Designing a minibinder against an acyl-CoA thioesterase from Actinomycetota

Target sequence: MTTDRGHVARVPILLRNRDMDTLGHLNQSLYHVFIEEARTAVVLELLGKGVVDYVLARVELDHLEEVRLHDREVAAESWIERVGTKSLSIGSRVVKLDGTVVAQGTTVLVAWDPEARGSRTIGDEERAALLAGLPDAS

Starting binder: LPAPVRRVLRRARERGDIPELFVFRNADGRTVYEVITLMKSGTIRVTIYVAGYDYDESLFLADDQ

A model of the two together, with the target as the first chain:
């Protein structure tokens, strides 16, 4: 059962012949690229136009099903899972048009201060905007 | 090896999965640990850990129990 994940950013991706490996399957590296697009989209959608200074600290991604050119399109989806003091986790999946989940996983991003060259605390307004993306658990 | 990477490797082997570790430096000079696990189910799990960031330990990805 898919639970309500709150705000979900969804990025449709048209499959091209060049995306396939020599066996006719979607290149494994592209699953990560597609998820990066959705991850970027969810943060942008929640935080607005601001430049988001986050760095990638950790990824776990399960490749569940093959994707072929005749599938025509997939969607990459991302949502906020948890927000910590200096970091957040973002859930993601890649789905076919028929609803088949072909990849899923979680990414941890660290809020980054490029001038200090270190992690930073997620500010109050930034935190409130990210938390607004969580499901309404009331 | 960082403890989270050791745990990923240990748990994969305890499940009978086949993990392979790759270690490299990214453009920022940080050590990156990449574990690619071929699970018994046929699922390929990729786990990436970038060393040196100070992040909330409570956000570690859950290990299977």
């Amino acid at each position: 059962m898919t639970t309500d994940r709150g705000h979900v950013a969804r990025v449709p991706i048209l499959l091209r012949n060049r995306d396939m490996d020599t066996l006719g399957h979607l290149n494994q590296s592209l699953y990560h690229v597609f998820i990066e697009e959705a991850r970027t989209a969810v943060v942008l959608e929640l935080l607005g136009k601001g430049v988001v200074d986050y760095v990638l600290a950790r990824v776990e991604l399960d490749h569940l099903e093959e994707v072929r050119l005749h599938d025509r399109e997939v969607a990459a989806e991302s949502w906020i899972e948890r927000v910590g003091t200096k970091s957040l986790s973002i859930g993601s999946r890649v789905v076919k048009l028929d609803g088949t989940v072909v990849a899923q996983g979680t990414t941890v991003l660290v809020a980054w201060d490029p001038e200090a060259r270190g992690s930073r605390t997620i500010g109050d307004e930034e935190r409130a905007a990210l938390l607004a993306g969580l499901p309404d658990a009331s | 090896l960082p403890a989270p990477v050791r745990r990923v490797l240990r748990r994969a082997r305890e499940r009978g999965d086949i993990p392979e570790l790759f270690v490299f430096r990214n453009a920022d000079g940080r050590t990156v640990y990449e574990v690619i696990t071929l699970m018994k189910s046929g699922t390929i799990r990729v786990t990436i850990y970038v060393a040196g960031y100070d992040y909330d330990e409570s956000l570690f990805l859950a290990d299977d129990q």

All structures and binding outcomes here were computed, not measured.

Trial 1. The binder swaps Arg45→Val, Leu61→Phe and Asp63→Arg were predicted to diminish binding. Arg45, on the binder's third strand, had formed salt bridges with target Glu60 and Asp62, which valine could only rest against. In the binder's tail, Arg63 picked up both bridges and Phe61 reached target Val108, but these gains apparently fell short.

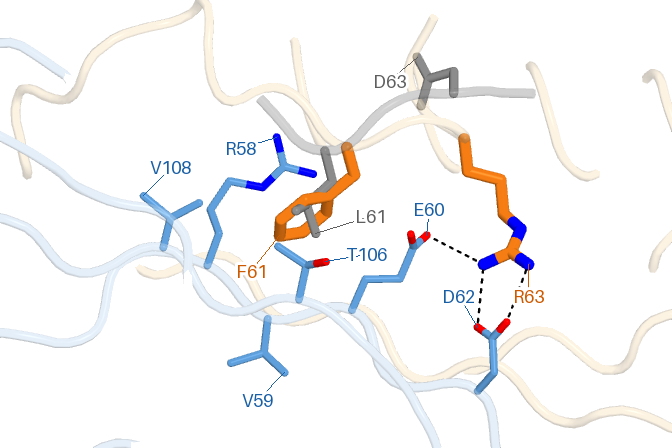
Leu61→Phe and Asp63→Arg near target Glu60, Asp62 and Val108, with old side chains gray, new ones orange and target residues blue. In every panel, a dashed line is a polar contact in that particular model; some don't hold up in repeat predictions, and the text doesn't count them.

Trial 2. With Ile44→Leu and Asp56→Ser, predicted binding diminished. Leu44 kept the backbone hydrogen bond to target His63. Asp56 had hydrogen-bonded to the target's Thr85–Ser87 turn, where serine made no steady contact. Losing a carboxylate, well suited to accepting backbone hydrogen bonds, was the likelier cause.

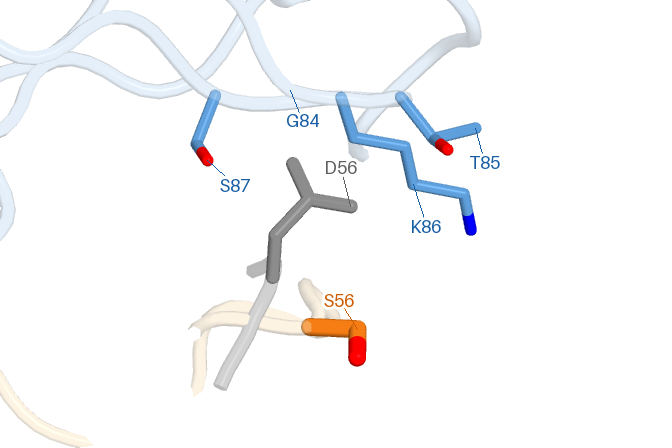
Asp56→Ser beside target Gly84, Thr85, Lys86 and Ser87.

Trial 3. Thr47→Glu and Val50→Asp were predicted to diminish binding sharply. Binder Val50 had paired its backbone with target Ala57 and packed against it, while Thr47 only grazed the strand around target Glu60. The variant could not be placed reliably, so charge repulsion at 47 and lost hydrophobic packing at 50 remained conjectures.

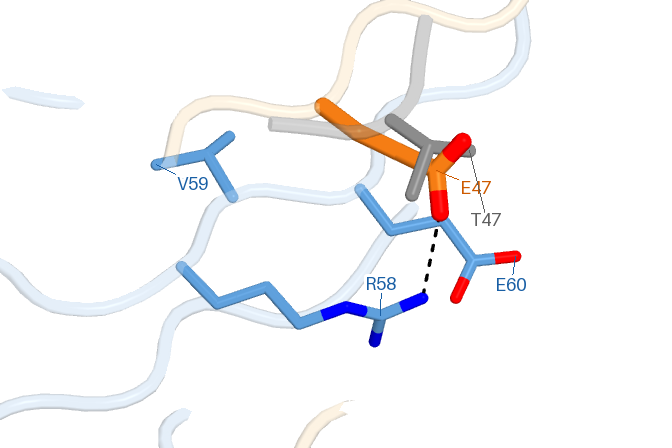
Thr47→Glu facing target Arg58, Val59 and Glu60.

Trial 4. Together, Val46→Ala, Ile48→Ser and Ala62→Ser diminished predicted binding. The two strand positions kept their backbone bonds to target Leu61 and Val59, but lost their packing against target His32 and Val59. Position 62 had hardly been involved. Strand pairing seemed to need support from side-chain bulk.

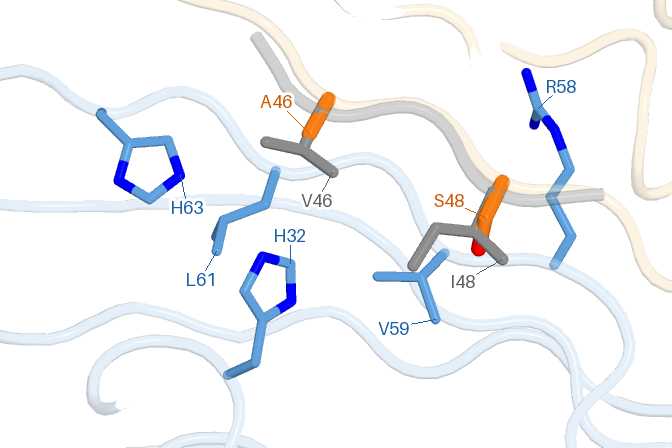
Val46→Ala and Ile48→Ser near target His32, Val59 and Leu61.

Trial 5. Tyr53→Leu with Ser58→Val was predicted to diminish binding. Leu53 met the same target residues as the tyrosine, Val55, Ala57 and Trp112, though without an aromatic face. Val58 lost the backbone bond to target Arg82, and binder Asp56 loosened its hold on the turn. Either swap could have been responsible.

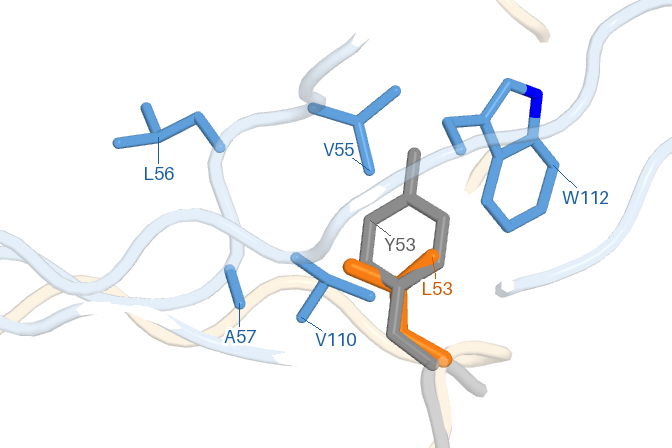
Tyr53→Leu among target Val55, Ala57 and Trp112.

Trial 6. Val46→Pro and Leu59→Glu greatly diminished predicted binding. Pro46 kept a backbone bond to target Leu61 but left target His32, and proline, lacking an amide hydrogen, generally suits strands poorly. Glu59 traded leucine's packing on target Arg82, Ser87 and Leu88 for hydrogen bonds to Thr85 and Arg82, while binder Asp56 lost contacts at the turn. The two effects could not be separated.

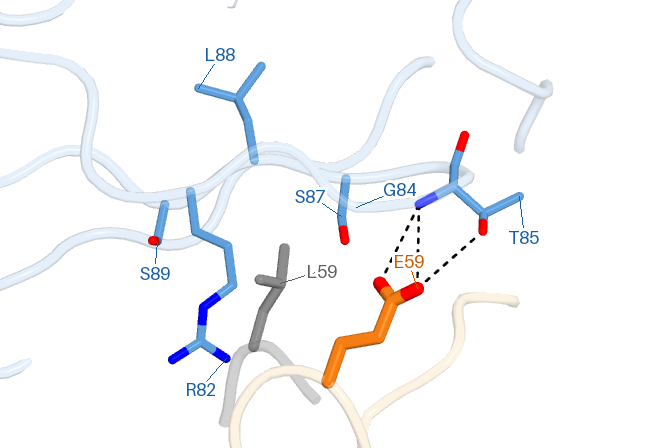
Leu59→Glu near target Arg82, Gly84 and Thr85.

Trial 7. On its own, Arg45→Lys was predicted to diminish binding markedly. Lysine still bridged target Glu60 and Asp62, and although binder Thr43 slipped off Asp62, the contacts did not explain so large an effect. Arginine's broader charged group may have spanned the two acids better.

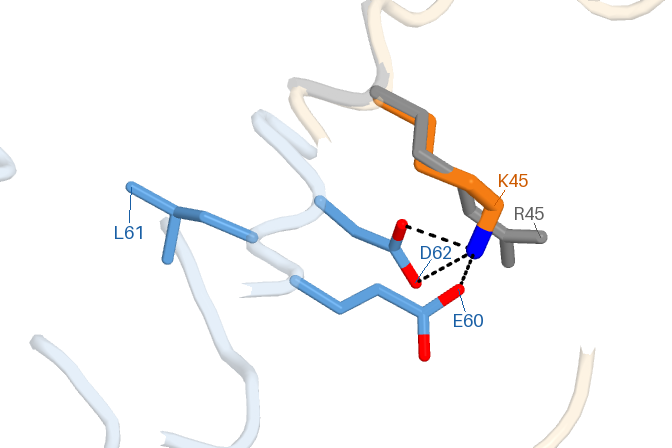
Arg45→Lys opposite target Glu60 and Asp62.

Trial 8. For Ile48→Phe, Tyr55→Asn and Asp56→Gly, the prediction was greatly diminished binding. Phe48 added contacts with target His32 and Leu56. However, Asn55 gave up the hydrophobic patch of target Ala57, Val108 and Val110, and Gly56 let go of the turn. Removing two loop anchors probably outweighed any gain on the strand.

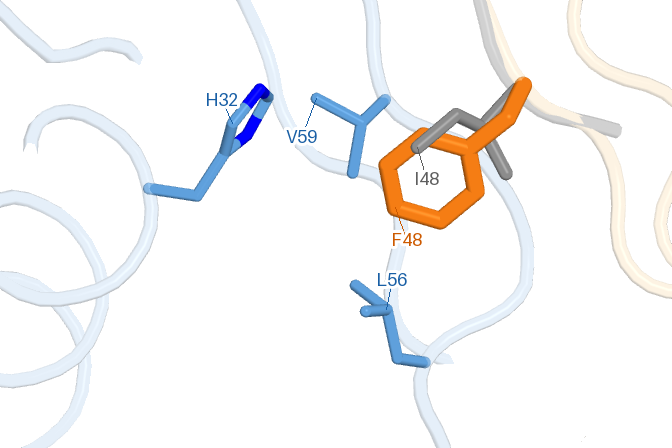
Ile48→Phe near target His32, Leu56 and Val59.

Trial 9. The single swap Tyr49→Ile was predicted to boost binding. Tyrosine had only brushed target Ala57 and Arg58, whereas isoleucine packed against Arg58. Its branched side chain also favors strands, which may have steadied the pairing. Binder Phe60 reached target Val108, although two salt bridges elsewhere lapsed. This design became the current lead.

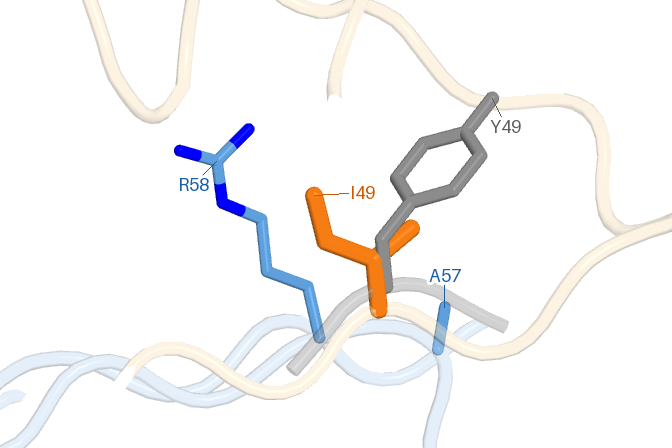
Tyr49→Ile beside target Ala57 and Arg58.

Trial 10. Arg45→Trp and Ile48→Val diminished predicted binding steeply. Trp45 hydrogen-bonded to target Glu60 but, being uncharged, lost the salt bridge to Asp62. Val48 kept its backbone bond to target Val59, so suspicion fell mainly on the missing arginine.

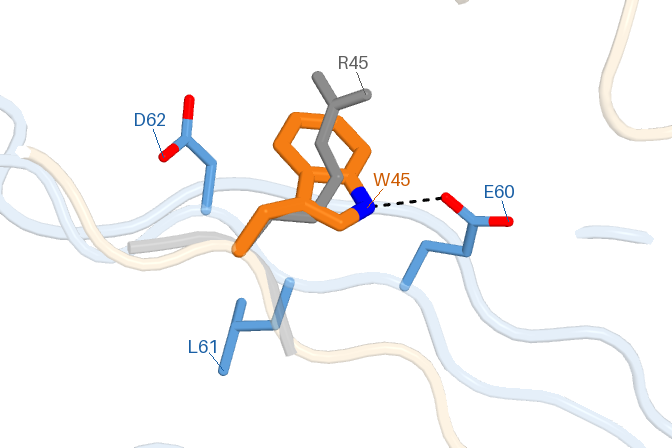
Arg45→Trp opposite target Glu60 and Asp62.

Trial 11. The combination of Tyr55→Lys, Leu59→Tyr and Asp63→Glu was predicted to diminish binding. The binder shifted, and none of the new residues held a steady contact. Lysine plausibly made a poor replacement for a ring lying against target Val108 and Val110. The shift also brought binder Arg7 near the like charge of target Arg58.

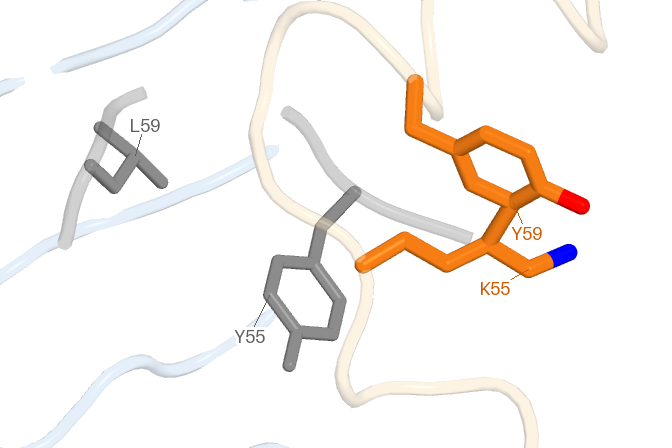
Leu59→Tyr and Tyr55→Lys, with the old binder laid onto the new pose and no target residue close enough to draw.

Trial 12. Thr47→Val and Leu59→Ser left predicted binding essentially unchanged, and the current lead stayed. Val47 replaced a hydrogen bond to target Glu60 with packing, while Ser59 lost leucine's contacts with target Arg82, Ser87 and Leu88. Unless the effects cancelled, neither original side chain was essential.

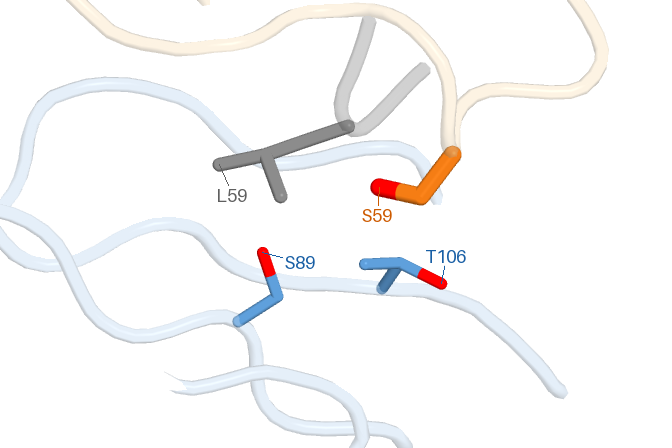
Leu59→Ser near target Ser89 and Thr106, with the old binder laid onto the new pose.

Trial 13. Arg45→Lys, this time in the current lead, was predicted to diminish binding. Lysine kept the salt bridge to target Asp62 but no longer packed against it. Positive charge alone seemed insufficient here.

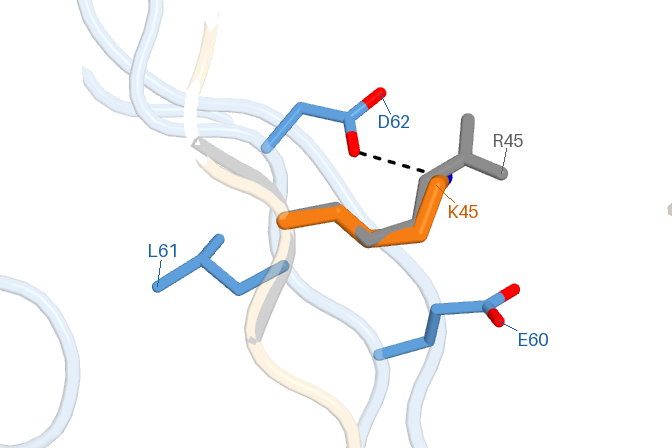
Arg45→Lys beside target Glu60 and Asp62.

Trial 14. After Val46→Pro, Ile48→Met and Ile49→Leu, predicted binding was much diminished. Contacts did not account for this: Pro46 gained packing on target Leu61 and His63, Met48 on Leu56 and Val59, and Leu49 still touched Arg58. Replacing three strand-favoring residues, one with proline, may have strained the binder's strand.

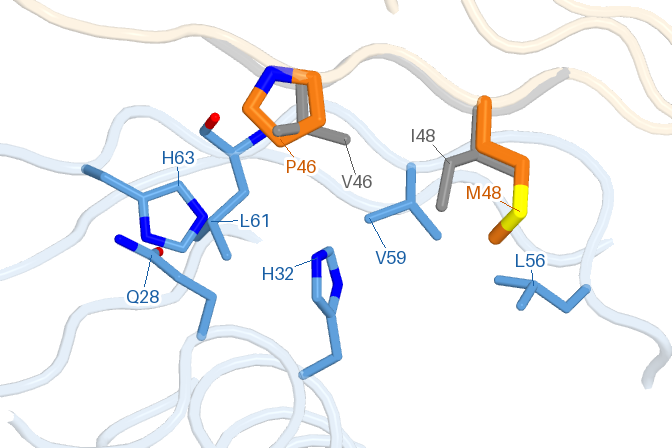
Val46→Pro and Ile48→Met near target Leu56, Val59, Leu61 and His63.

Trial 15. Ile44→His, Tyr53→His and Leu59→Tyr made little difference to predicted binding and were not kept. His44 hydrogen-bonded to target Gln28, His53 kept a ring against Trp112, and Tyr59 bonded to Glu81 and Thr106. These polar gains may have merely offset lost packing, including that of binder Tyr55 on target Val110.

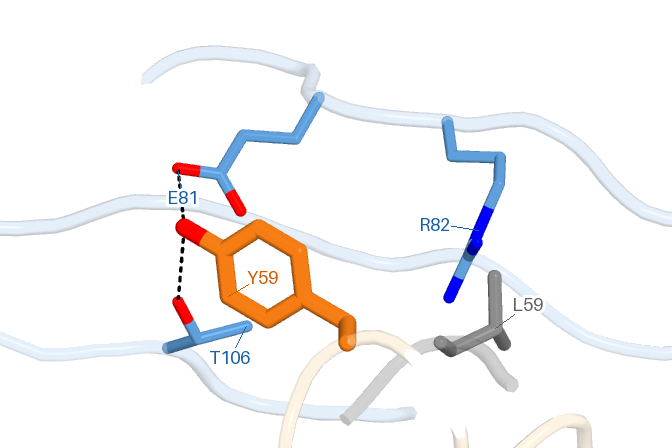
Leu59→Tyr near target Glu81, Arg82 and Thr106, with the old binder laid onto the new pose.

Trial 16. Phe24→Tyr and Leu59→Glu were predicted to boost binding. Position 24, on the binder's first strand, made no steady target contact before or after. Glu59 hydrogen-bonded to the backbone and side chain of target Thr85, and binder Asp54 engaged target Lys86 and Ser119. An acid capping the turn was the likelier source of the gain, which would point to proline as the trouble in trial 6, though Tyr24 might have helped indirectly. Both swaps entered the current lead.

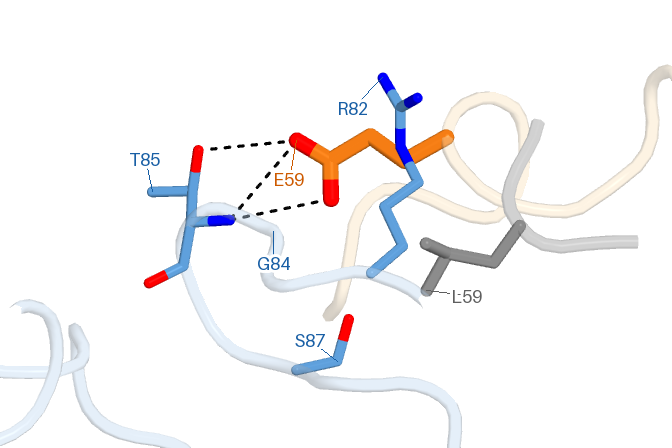
Leu59→Glu near target Arg82, Gly84 and Thr85, with the old binder laid onto the new pose.

Trial 17. Thr47→Arg, Val50→Ala and Asp54→Ser were predicted to diminish binding severely. Arg47 bridged to target Asp62, but binder Arg45 lost its packing on target Glu60, perhaps through crowding. Ala50 offered less surface to target Ala57, and Ser54 forfeited the salt bridge to target Lys86. No single cause stood out.

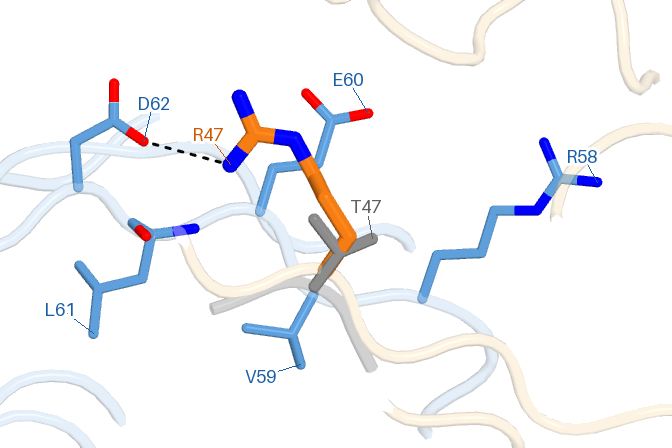
Thr47→Arg near target Glu60 and Asp62.

Trial 18. Thr43→Ile, Val46→Thr and Phe60→Ile boosted predicted binding. Ile43 extended its packing from target Asp62 to Leu64, and Thr46, shaped like valine, preserved the contacts with target His32 and Leu61. Ile60 stayed against target Leu88 and Val108, adding Val83 and a backbone bond to Ser89, perhaps because it fitted more snugly than the ring. Binder Glu57 also bridged to target Arg58. The three shared the credit and joined the current lead.

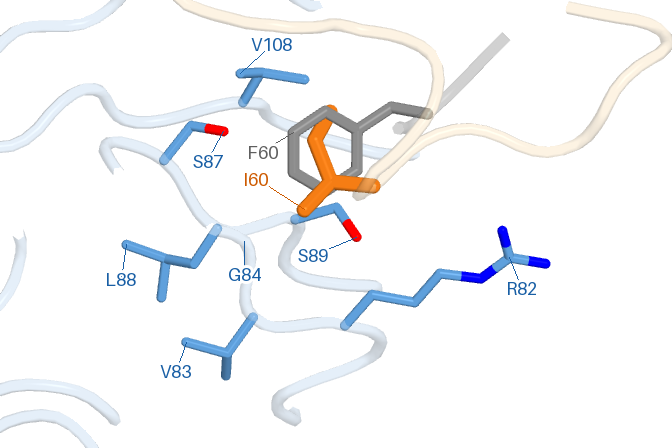
Phe60→Ile among target Arg82, Val83, Leu88, Ser89 and Val108.

Trial 19. With Ile49→Leu and Tyr55→Leu, predicted binding was strongly diminished. Leu49 packed on target Arg58, which isoleucine had by now only skimmed. Leu55 kept target Val110 and touched Lys86 but lost Ala57, Ser87 and Val108, and the salt bridges from binder Asp54 and Glu57 disappeared. Leucine probably could not cover the patch as tyrosine had, though losing isoleucine's strand preference may also have mattered.

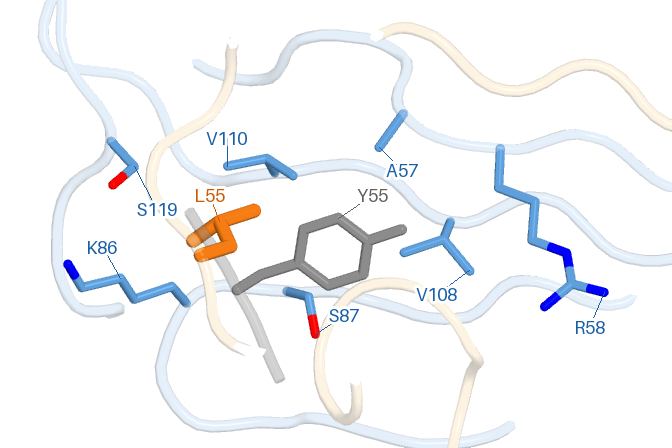
Tyr55→Leu near target Ala57, Lys86, Val108 and Val110.

The best design came from trial 18 and carried Phe24→Tyr, Thr43→Ile, Val46→Thr, Tyr49→Ile, Leu59→Glu and Phe60→Ile. Its interface was modelled with confidence, and it was predicted to bind far better than the starting binder.

Final binder: LPAPVRRVLRRARERGDIPELFVYRNADGRTVYEVITLMKSGIIRTTIIVAGYDYDESEILADDQ

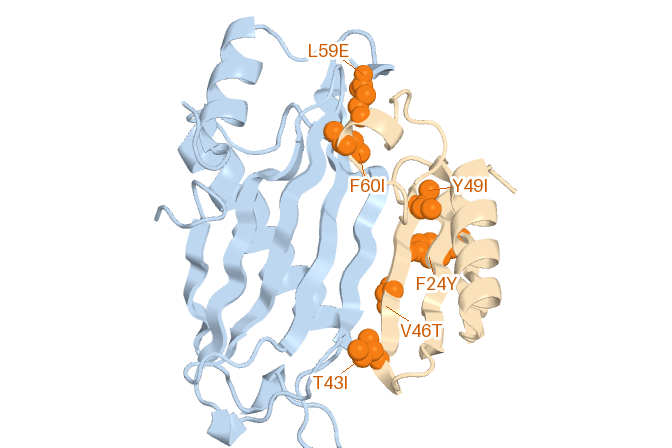
The final complex, with the target pale blue, the binder pale orange and side chains that differ from the start shown as orange spheres.

The predictions favored a binder strand that paired through positions 44, 46, 48 and 50 with target His63, Leu61, Val59 and Ala57. Branched side chains suited it: isoleucine at 43, 48 and 49, valine or threonine at 46, and valine at 50. Position 45 was best as arginine, facing target Glu60 and Asp62.

Beyond the strand, the predictions favored a ring at binder position 53 against target Trp112, tyrosine at 55 over target Val108 and Val110, and isoleucine at 60 by target Leu88. Acids suited the target's Thr85–Lys86 turn, with Asp56 holding it at first and Asp54 and Glu59 in the end. Designs fared worse with proline or small residues in the paired strand, or with any tested replacement of Arg45, Tyr55 or Asp56. Of these cautions, only the one against lysine at 45 rested on a swap tested alone.